The target is acireductone dioxygenase from Acidiphilium cryptum.

Target sequence: MSTLRIFDDANPDAPLVATSDAARMAAELKSIGVRFERWESPVAIAADASPEEILEAYRPYLDRLMGETGAGSADVIKMTPDHPQAGTLREKFLNEHIHTEDEVRFFVRGSGHFVMHLDGKVYDAYCTEGDLISVPANTRHWFDAGSTPDFIALRIFTDTSGWVAHFTGDQISARFPVAA

Starting binder: SRVVREFLKEFNEEIAKKFVSLINKVAKRLGMPVYEIYDSRKGRELRKELKKEFGKDFTDEDVYVLVMYL

Predicted structure:
Amino acid sequence: MSTLRIFDDANPDAPLVATSDAARMAAELKSIGVRFERWESPVAIAADASPEEILEAYRPYLDRLMGETGAGSADVIKMTPDHPQAGTLREKFLNEHIHTEDEVRFFVRGSGHFVMHLDGKVYDAYCTEGDLISVPANTRHWFDAGSTPDFIALRIFTDTSGWVAHFTGDQISARFPVAA
Amino acid sequence: SRVVREFLKEFNEEIAKKFVSLINKVAKRLGMPVYEIYDSRKGRELRKELKKEFGKDFTDEDVYVLVMYL
């Protein structure tokens, strides 16, 4: 079940907010310009599905989201524990960064923590299957799916310039590790 | 591929720009949204251009890895 924890960025030991209530999560995230929704009945996808199989199964969802946002760019983020590049990709995702375009993620399978850092606070949005999160351009963030990442998400940007991460150089994610 | 292996060791802004530029060029030429040419079954033209630019050892999997790593 998806959850939200909000921290003072100087105090990782005690959240200011901790909730699993969808309406509360949506309201808190909306206050910082972030869209959050729980969608029903996502299409079941095998852990070993190829990017092609995922795109084919989720074509109607992609068409809907692209239509709603006006976005022209989408890709699949898929991590399995045995992926040859898993360690490198995990380290990249854990580095605090921004994208210059709005970023939409829809969780197809598994889970991960989409963690946002702004206004002296850390917003840890634990997303699960069927969750949609949309983050404004230039929001500092990282993604943490634990030490053995196993998830599939659709990622949508306004255009392909959004693909390029711009790292802040801040090591803050090391101070806010998620539970293993 | 060699180019992706080197990119994963050290981010290269020129490779990133060239990759993104080629994708946009192909999408515009075909009149297709980027997510359709991202799919290796629909994106044959993109793969041809990427192999020309980045070498014959550039694979379909390299596209997916590079996009995730950008």
């Amino acid at each position: 079940m998806s959850t939200l924890r909000i921290f003072d960025d100087a105090n990782p030991d005690a959240p200011l907010v901790a909730t699993s209530d969808a309406a509360r999560m949506a309201a808190e995230l909306k206050s910082i310009g972030v869209r959050f929704e729980r969608w029903e009945s996502p299409v079941a996808i095998a852990a070993d599905a190829s990017p092609e199989e995922i795109l084919e199964a989720y074509r109607p969802y992609l068409d809907r989201l692209m239509g709603e946002t006006g976005a022209g760019s989408a890709d699949v983020i898929k991590m399995t524990p045995d992926h040859p590049q898993a360690g490198t990709l995990r380290e990249k995702f854990l580095n605090e960064h921004i994208h210059t375009e709005d970023e939409v993620r829809f969780f197809v399978r598994g889970s991960g923590h989409f963690v946002m850092h702004l206004d002296g606070k850390v917003y840890d949005a634990y997303c699960t299957e069927g969750d949609l999160i949309s983050v404004p351009a230039n929001t500092r963030h990282w993604f943490d799916a634990g030490s053995t990442p196993d998830f599939i998400a659709l990622r949508i940007f306004t255009d392909t310039s959004g693909w390029v991460a711009h790292f802040t150089g801040d090591q803050i994610s090391a101070r806010f590790p998620v539970a293993a | 591929s060699r180019v992706v292996r080197e990119f994963l060791k050290e981010f290269n802004e020129e490779i990133a720009k060239k990759f993104v530029s080629l994708i946009n060029k192909v999408a515009k030429r075909l009149g297709m949204p980027v997510y359709e040419i991202y799919d290796s079954r629909k994106g044959r033209e993109l793969r041809k251009e990427l192999k020309k630019e980045f070498g014959k050892d550039f694979t379909d999997e390299d596209v997916y890895v590079l996009v995730m790593y950008l």

All structures and outcomes described here are computed predictions, plausible but untested by experiment.

Honestly, the mutant with serine in place of Val20 and tyrosine in place of Asn24 looks like a large step backward in predicted binding. In the parent sequence, both sit on the binder's second helix and meet the target's Thr160, the valine by packing and the asparagine by a hydrogen bond. The mutant cannot be placed reliably on the target. Lost hydrophobic packing or crowding by the ring could be responsible.

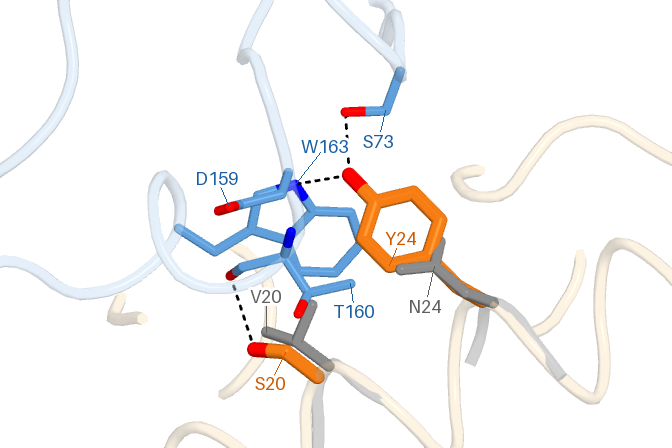
Serine in place of Val20 and tyrosine in place of Asn24 near target Thr160 and Trp163, with the old binder overlaid on the new pose, old side chains gray, new ones orange and target residues blue. Each close-up shows one of several predicted models, with close polar atoms joined by dashes; the text goes by what most predictions agree on, which may be fewer bonds.

For the variant with glutamate in place of Arg5 and glutamine in place of Asp39, the predicted affinity improves. The binder's loop residue Asp39 lies near the target's Glu52, so removing its charge plausibly relieves repulsion. The glutamine rests against target Pro51 and hydrogen-bonds to the backbone of Val76. Binder Glu5 only grazes the target, though the credit cannot be divided. Both mutations enter the parent sequence.

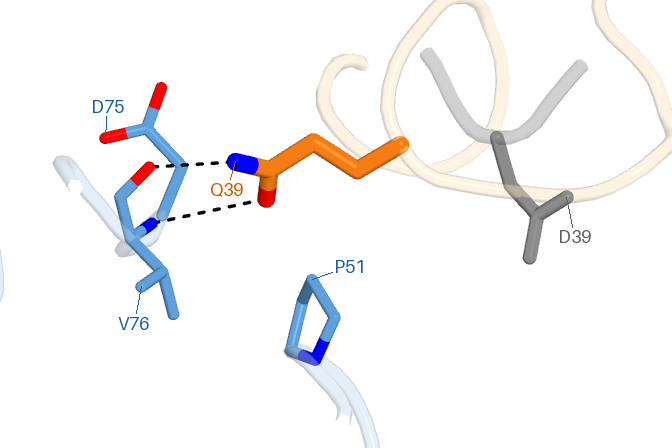
Glutamine in place of Asp39 near target Pro51, Asp75 and Val76, with the old binder overlaid on the new pose.

If I had to sum up the prediction for glutamine in place of Val4 in a word, it'd be worse. This first-helix position goes from brushing the target's Gln85 to packing and hydrogen-bonding with it. The added contact doesn't explain the decline.

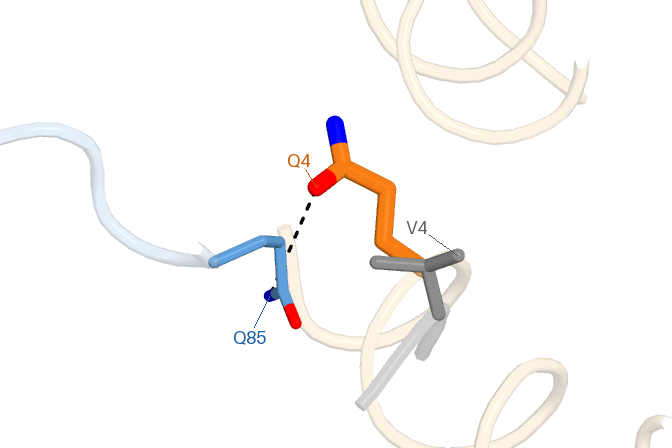
Glutamine in place of Val4, beside target Gln85.

The mutant with histidine in place of Ser1 and tyrosine in place of Val20 looks like a major setback in the prediction. No convincing bound arrangement emerges. The binder's terminal serine only skims target Gln85, whereas Val20 sits against target Thr160. I suspect the ring is too large there, but neither mutation is tested alone.

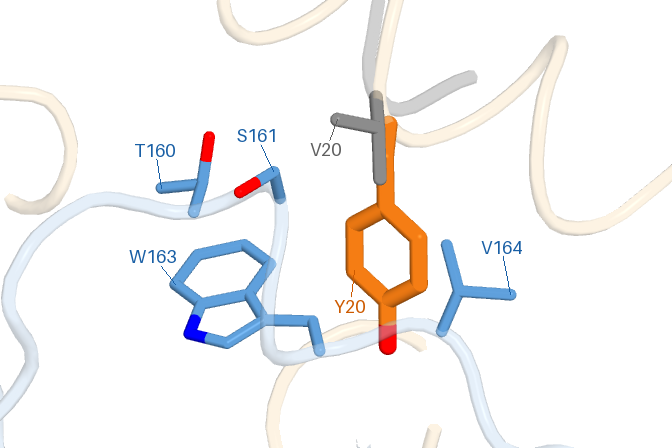
Tyrosine in place of Val20, with target Thr160, Trp163 and Val164.

With leucine in place of Gly43, the computed affinity improves greatly. Neither residue makes steady contact with the target. Leucine favors a helix far more than glycine does, so it may stabilize the binder's third helix and position the preceding loop. Consistent with that, Tyr38 in this loop gains packing against the target's Pro51, Glu52 and Leu55. The leucine is carried forward.

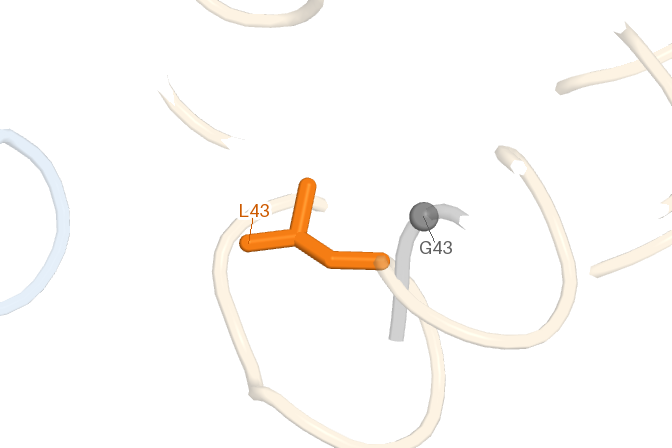
Leucine in place of Gly43, with no target residue near enough to draw.

In a word, serine in place of Glu36 is predicted to be neutral. This binder loop position gives up its salt bridge to the target's Arg59, while binder Ile37 and Val67 gain packing against target Trp163. Either the bridge is worth little or the new contacts compensate. The parent sequence keeps its glutamate.

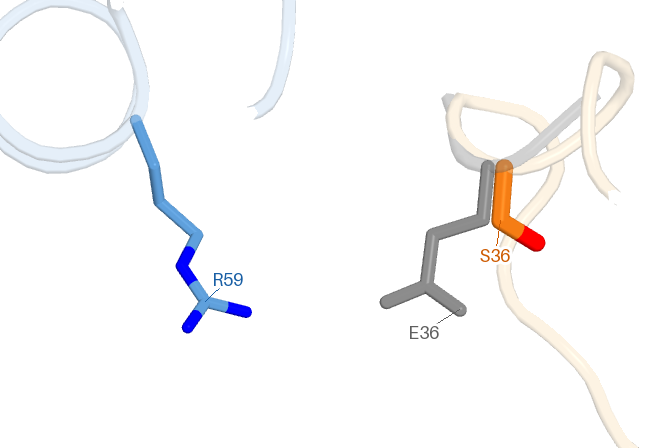
Serine in place of Glu36, with target Arg59.

Honestly, leucine in place of Glu5 looks like a step backward in modelled binding. The glutamate just grazes the target's Gln85, and the leucine does no more with Gln85 and Thr88. Perhaps this edge of the first helix offers a hydrophobic side chain too little burial.

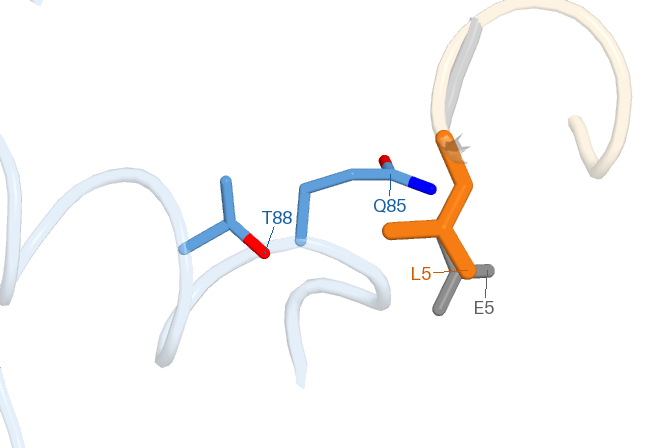
Leucine in place of Glu5, near target Gln85 and Thr88.

For the variant with isoleucine in place of Tyr38 and leucine in place of Val67, the expected affinity declines. The tyrosine spans the target's Pro51, Glu52, Leu55, Asp75 and Val76, and hydrogen-bonds to the Val76 backbone. Isoleucine, shorter and without a hydroxyl, reaches only Asp75 and Trp163. On the binder's fourth helix, position 67 keeps its backbone bond to target Arg155 but shifts its packing from Asp75 to Trp163. Losing the tyrosine seems the likelier cause, though it isn't isolated.

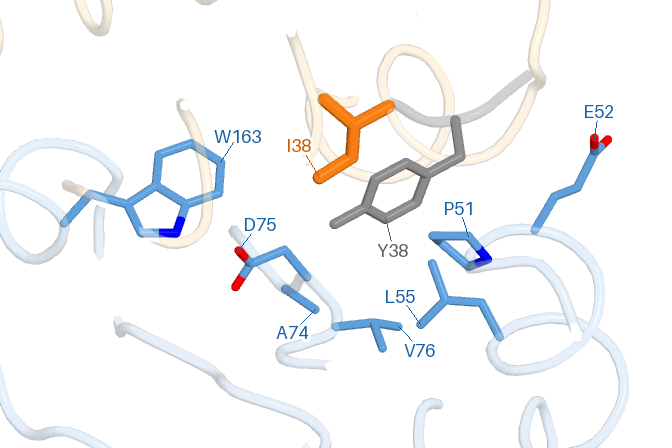
Isoleucine in place of Tyr38, among target Pro51, Leu55, Asp75, Val76 and Trp163.

My one-word summary of the prediction for histidine in place of Tyr35 is worse. The smaller, more polar ring on this binder loop still meets the target's Met66 and Ala74 but no longer Arg59. Binder Tyr38 also loses its hydrogen bond to target Val76, suggesting that the loop seats less well.

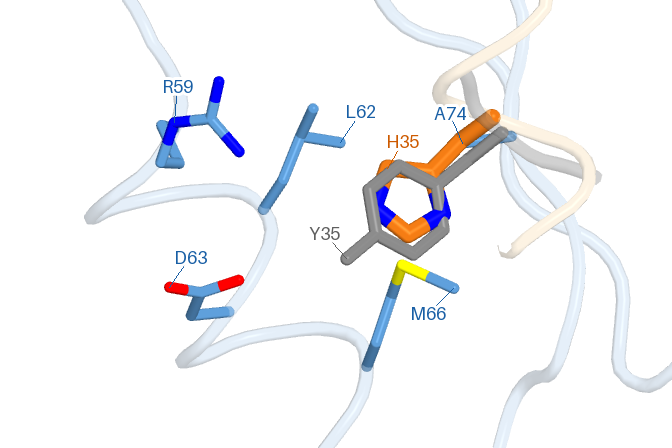
Histidine in place of Tyr35, with target Arg59, Met66 and Ala74.

Phenylalanine in place of Gln39 looks like a loss in predicted binding. In the current parent sequence, the glutamine only brushes target Glu52, whereas the ring lies against Pro51, Leu55, Ala74, Asp75 and Val76. The binder's Tyr38, however, loses its hold on Glu52 and Leu55, so the neighboring rings may compete for one patch.

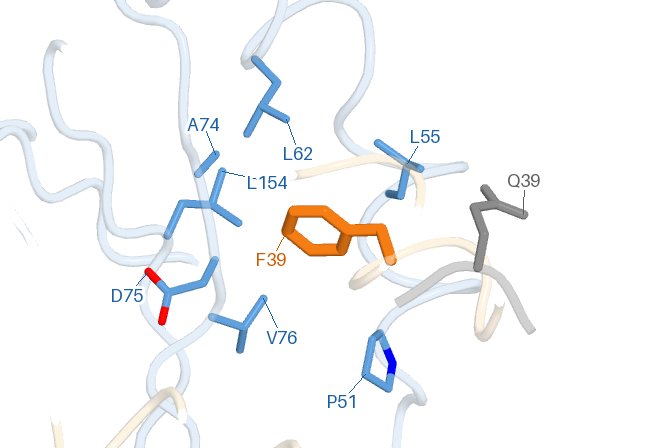
Phenylalanine in place of Gln39 near target Pro51, Leu55 and Val76, with the old binder overlaid on the new pose.

With asparagine in place of Gln39 and histidine in place of Val67, the modelled affinity falls sharply. Locally, contacts increase: the asparagine engages the target's Glu52, and the histidine hydrogen-bonds to its Asp75. Elsewhere, binder Val34 and Tyr35 lose their packing against target Thr160 and Met66, respectively. Accommodating a polar ring at position 67 may disturb the fit, but either mutation could contribute.

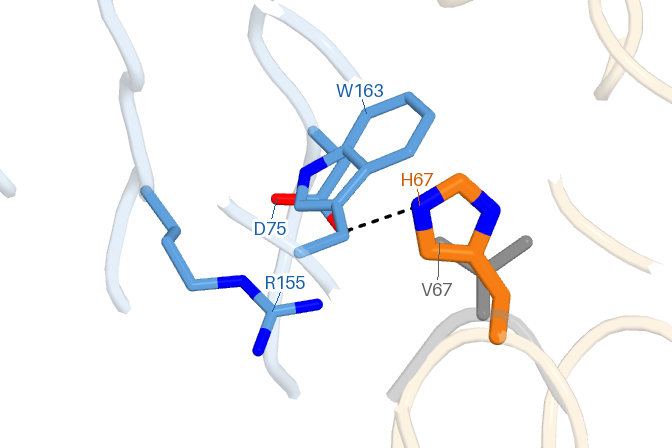
Histidine in place of Val67, with target Asp75, Arg155 and Trp163.

If I had to sum up the prediction for aspartate in place of Tyr69, it'd be far worse. The tyrosine, at the end of the fourth helix, lies across the target's Thr88, Leu89 and Lys92. With aspartate, the binder finds no dependable position. A short carboxylate presumably cannot replace that broad packing, even with a lysine nearby.

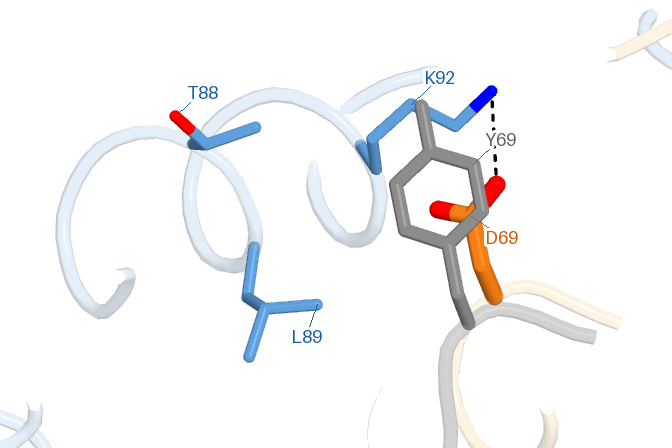
Aspartate in place of Tyr69, with target Thr88, Leu89 and Lys92.

Honestly, valine in place of Lys17 looks like a wash for predicted binding. Either side chain reaches from the second helix to the target's Val164, suggesting that some aliphatic surface suffices and the charge is dispensable. The lysine stays.

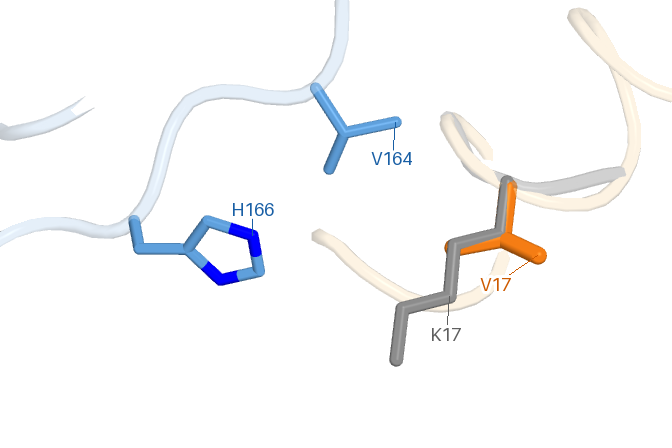
Valine in place of Lys17, near target Val164 and His166.

For the variant with valine in place of Lys42, the predicted affinity improves slightly. This third-helix position has no steady target contact before or after. The binder's terminal Leu70 gains a backbone-to-backbone hydrogen bond with target Ala165, but the contacts don't show how the mutation would cause that. The valine joins the parent sequence.

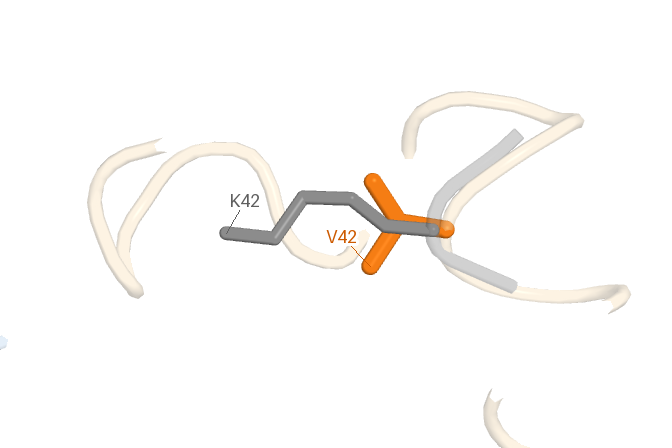
Valine in place of Lys42, with no target residue near enough to draw.

In a word, glutamine in place of Glu5 together with histidine in place of Gln39 is computed to be neutral. The new glutamine settles against the target's Gln85 as binder Val4 loses that contact, perhaps an even trade. The histidine, like its predecessor, only skims target Glu52. Neither is kept.

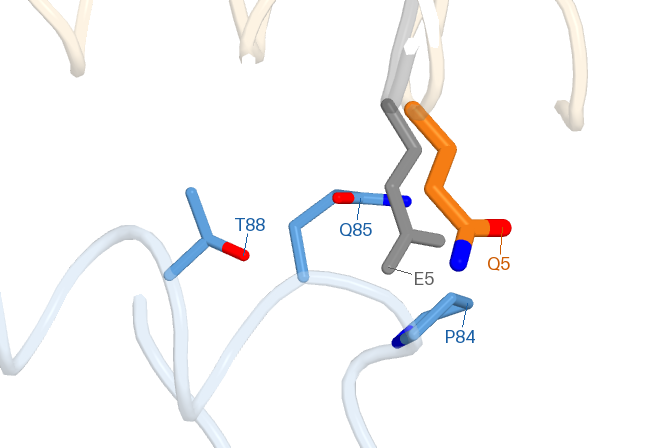
Glutamine in place of Glu5, near target Pro84, Gln85 and Thr88.

Glutamine in place of Val65 looks like a step backward in expected binding. This fourth-helix position switches from the target's Gln85 to its His83, while binder Val4 and Leu8 lose their packing against target Gln85 and Thr88, respectively. Other contacts form, but the longer, polar side chain may leave the helices less well seated.

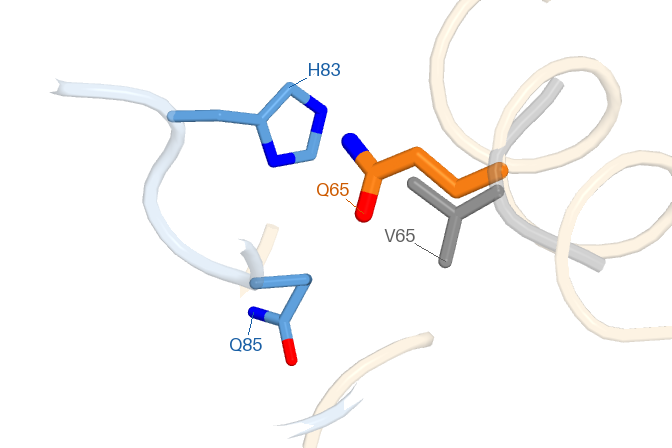
Glutamine in place of Val65, with target His83 and Gln85.

With isoleucine in place of Met68, the predicted affinity holds steady. Both residues pack from the fourth helix against the target's Ile77 and Leu89 and make a backbone bond to its Arg155. Isoleucine trades target Lys78 for Phe93, so this hydrophobic patch seems to accept either shape. The methionine remains.

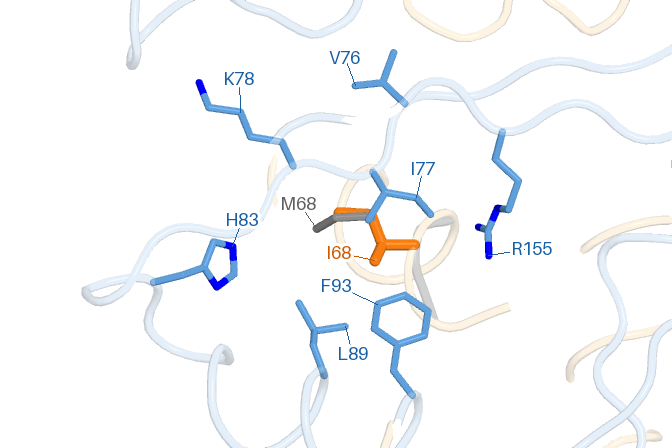
Isoleucine in place of Met68, among target Ile77, Lys78, Leu89 and Phe93.

The best design overall carries Glu5, Gln39, Val42 and Leu43, and is predicted to bind far better than the starting binder.

Final sequence: SRVVEEFLKEFNEEIAKKFVSLINKVAKRLGMPVYEIYQSRVLRELRKELKKEFGKDFTDEDVYVLVMYL

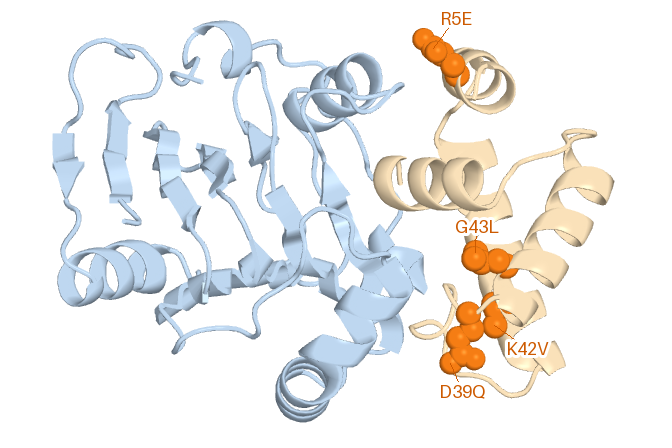
The final complex, with the target pale blue, the binder pale orange and the side chains that differ from the start as orange spheres.

The predictions favor a binder that covers this target with aromatic and aliphatic side chains, supported by backbone hydrogen bonds. Tyrosines suit binder position 35 against target Met66 and Ala74, position 38 across target Pro51, Leu55 and Val76, and position 69 over target Thr88, Leu89 and Lys92. Position 68 takes methionine or isoleucine, and valine is preferred to glutamine at 4 and 65. The binder's Val20 and Asn24 by target Thr160, and its Val67 by target Asp75, also look worth keeping, although the evidence for them and for Tyr38 comes from paired mutations.

Behind the interface, the predictions strongly favor leucine over glycine at binder position 43, and mildly favor valine over lysine at 42. An uncharged polar residue seems to suit position 39 near target Glu52, while the charges at binder positions 17 and 36 appear optional. They argue against leucine at peripheral position 5, phenylalanine at 39, and exchanging well-packed hydrophobic side chains for polar ones, even when a new hydrogen bond results.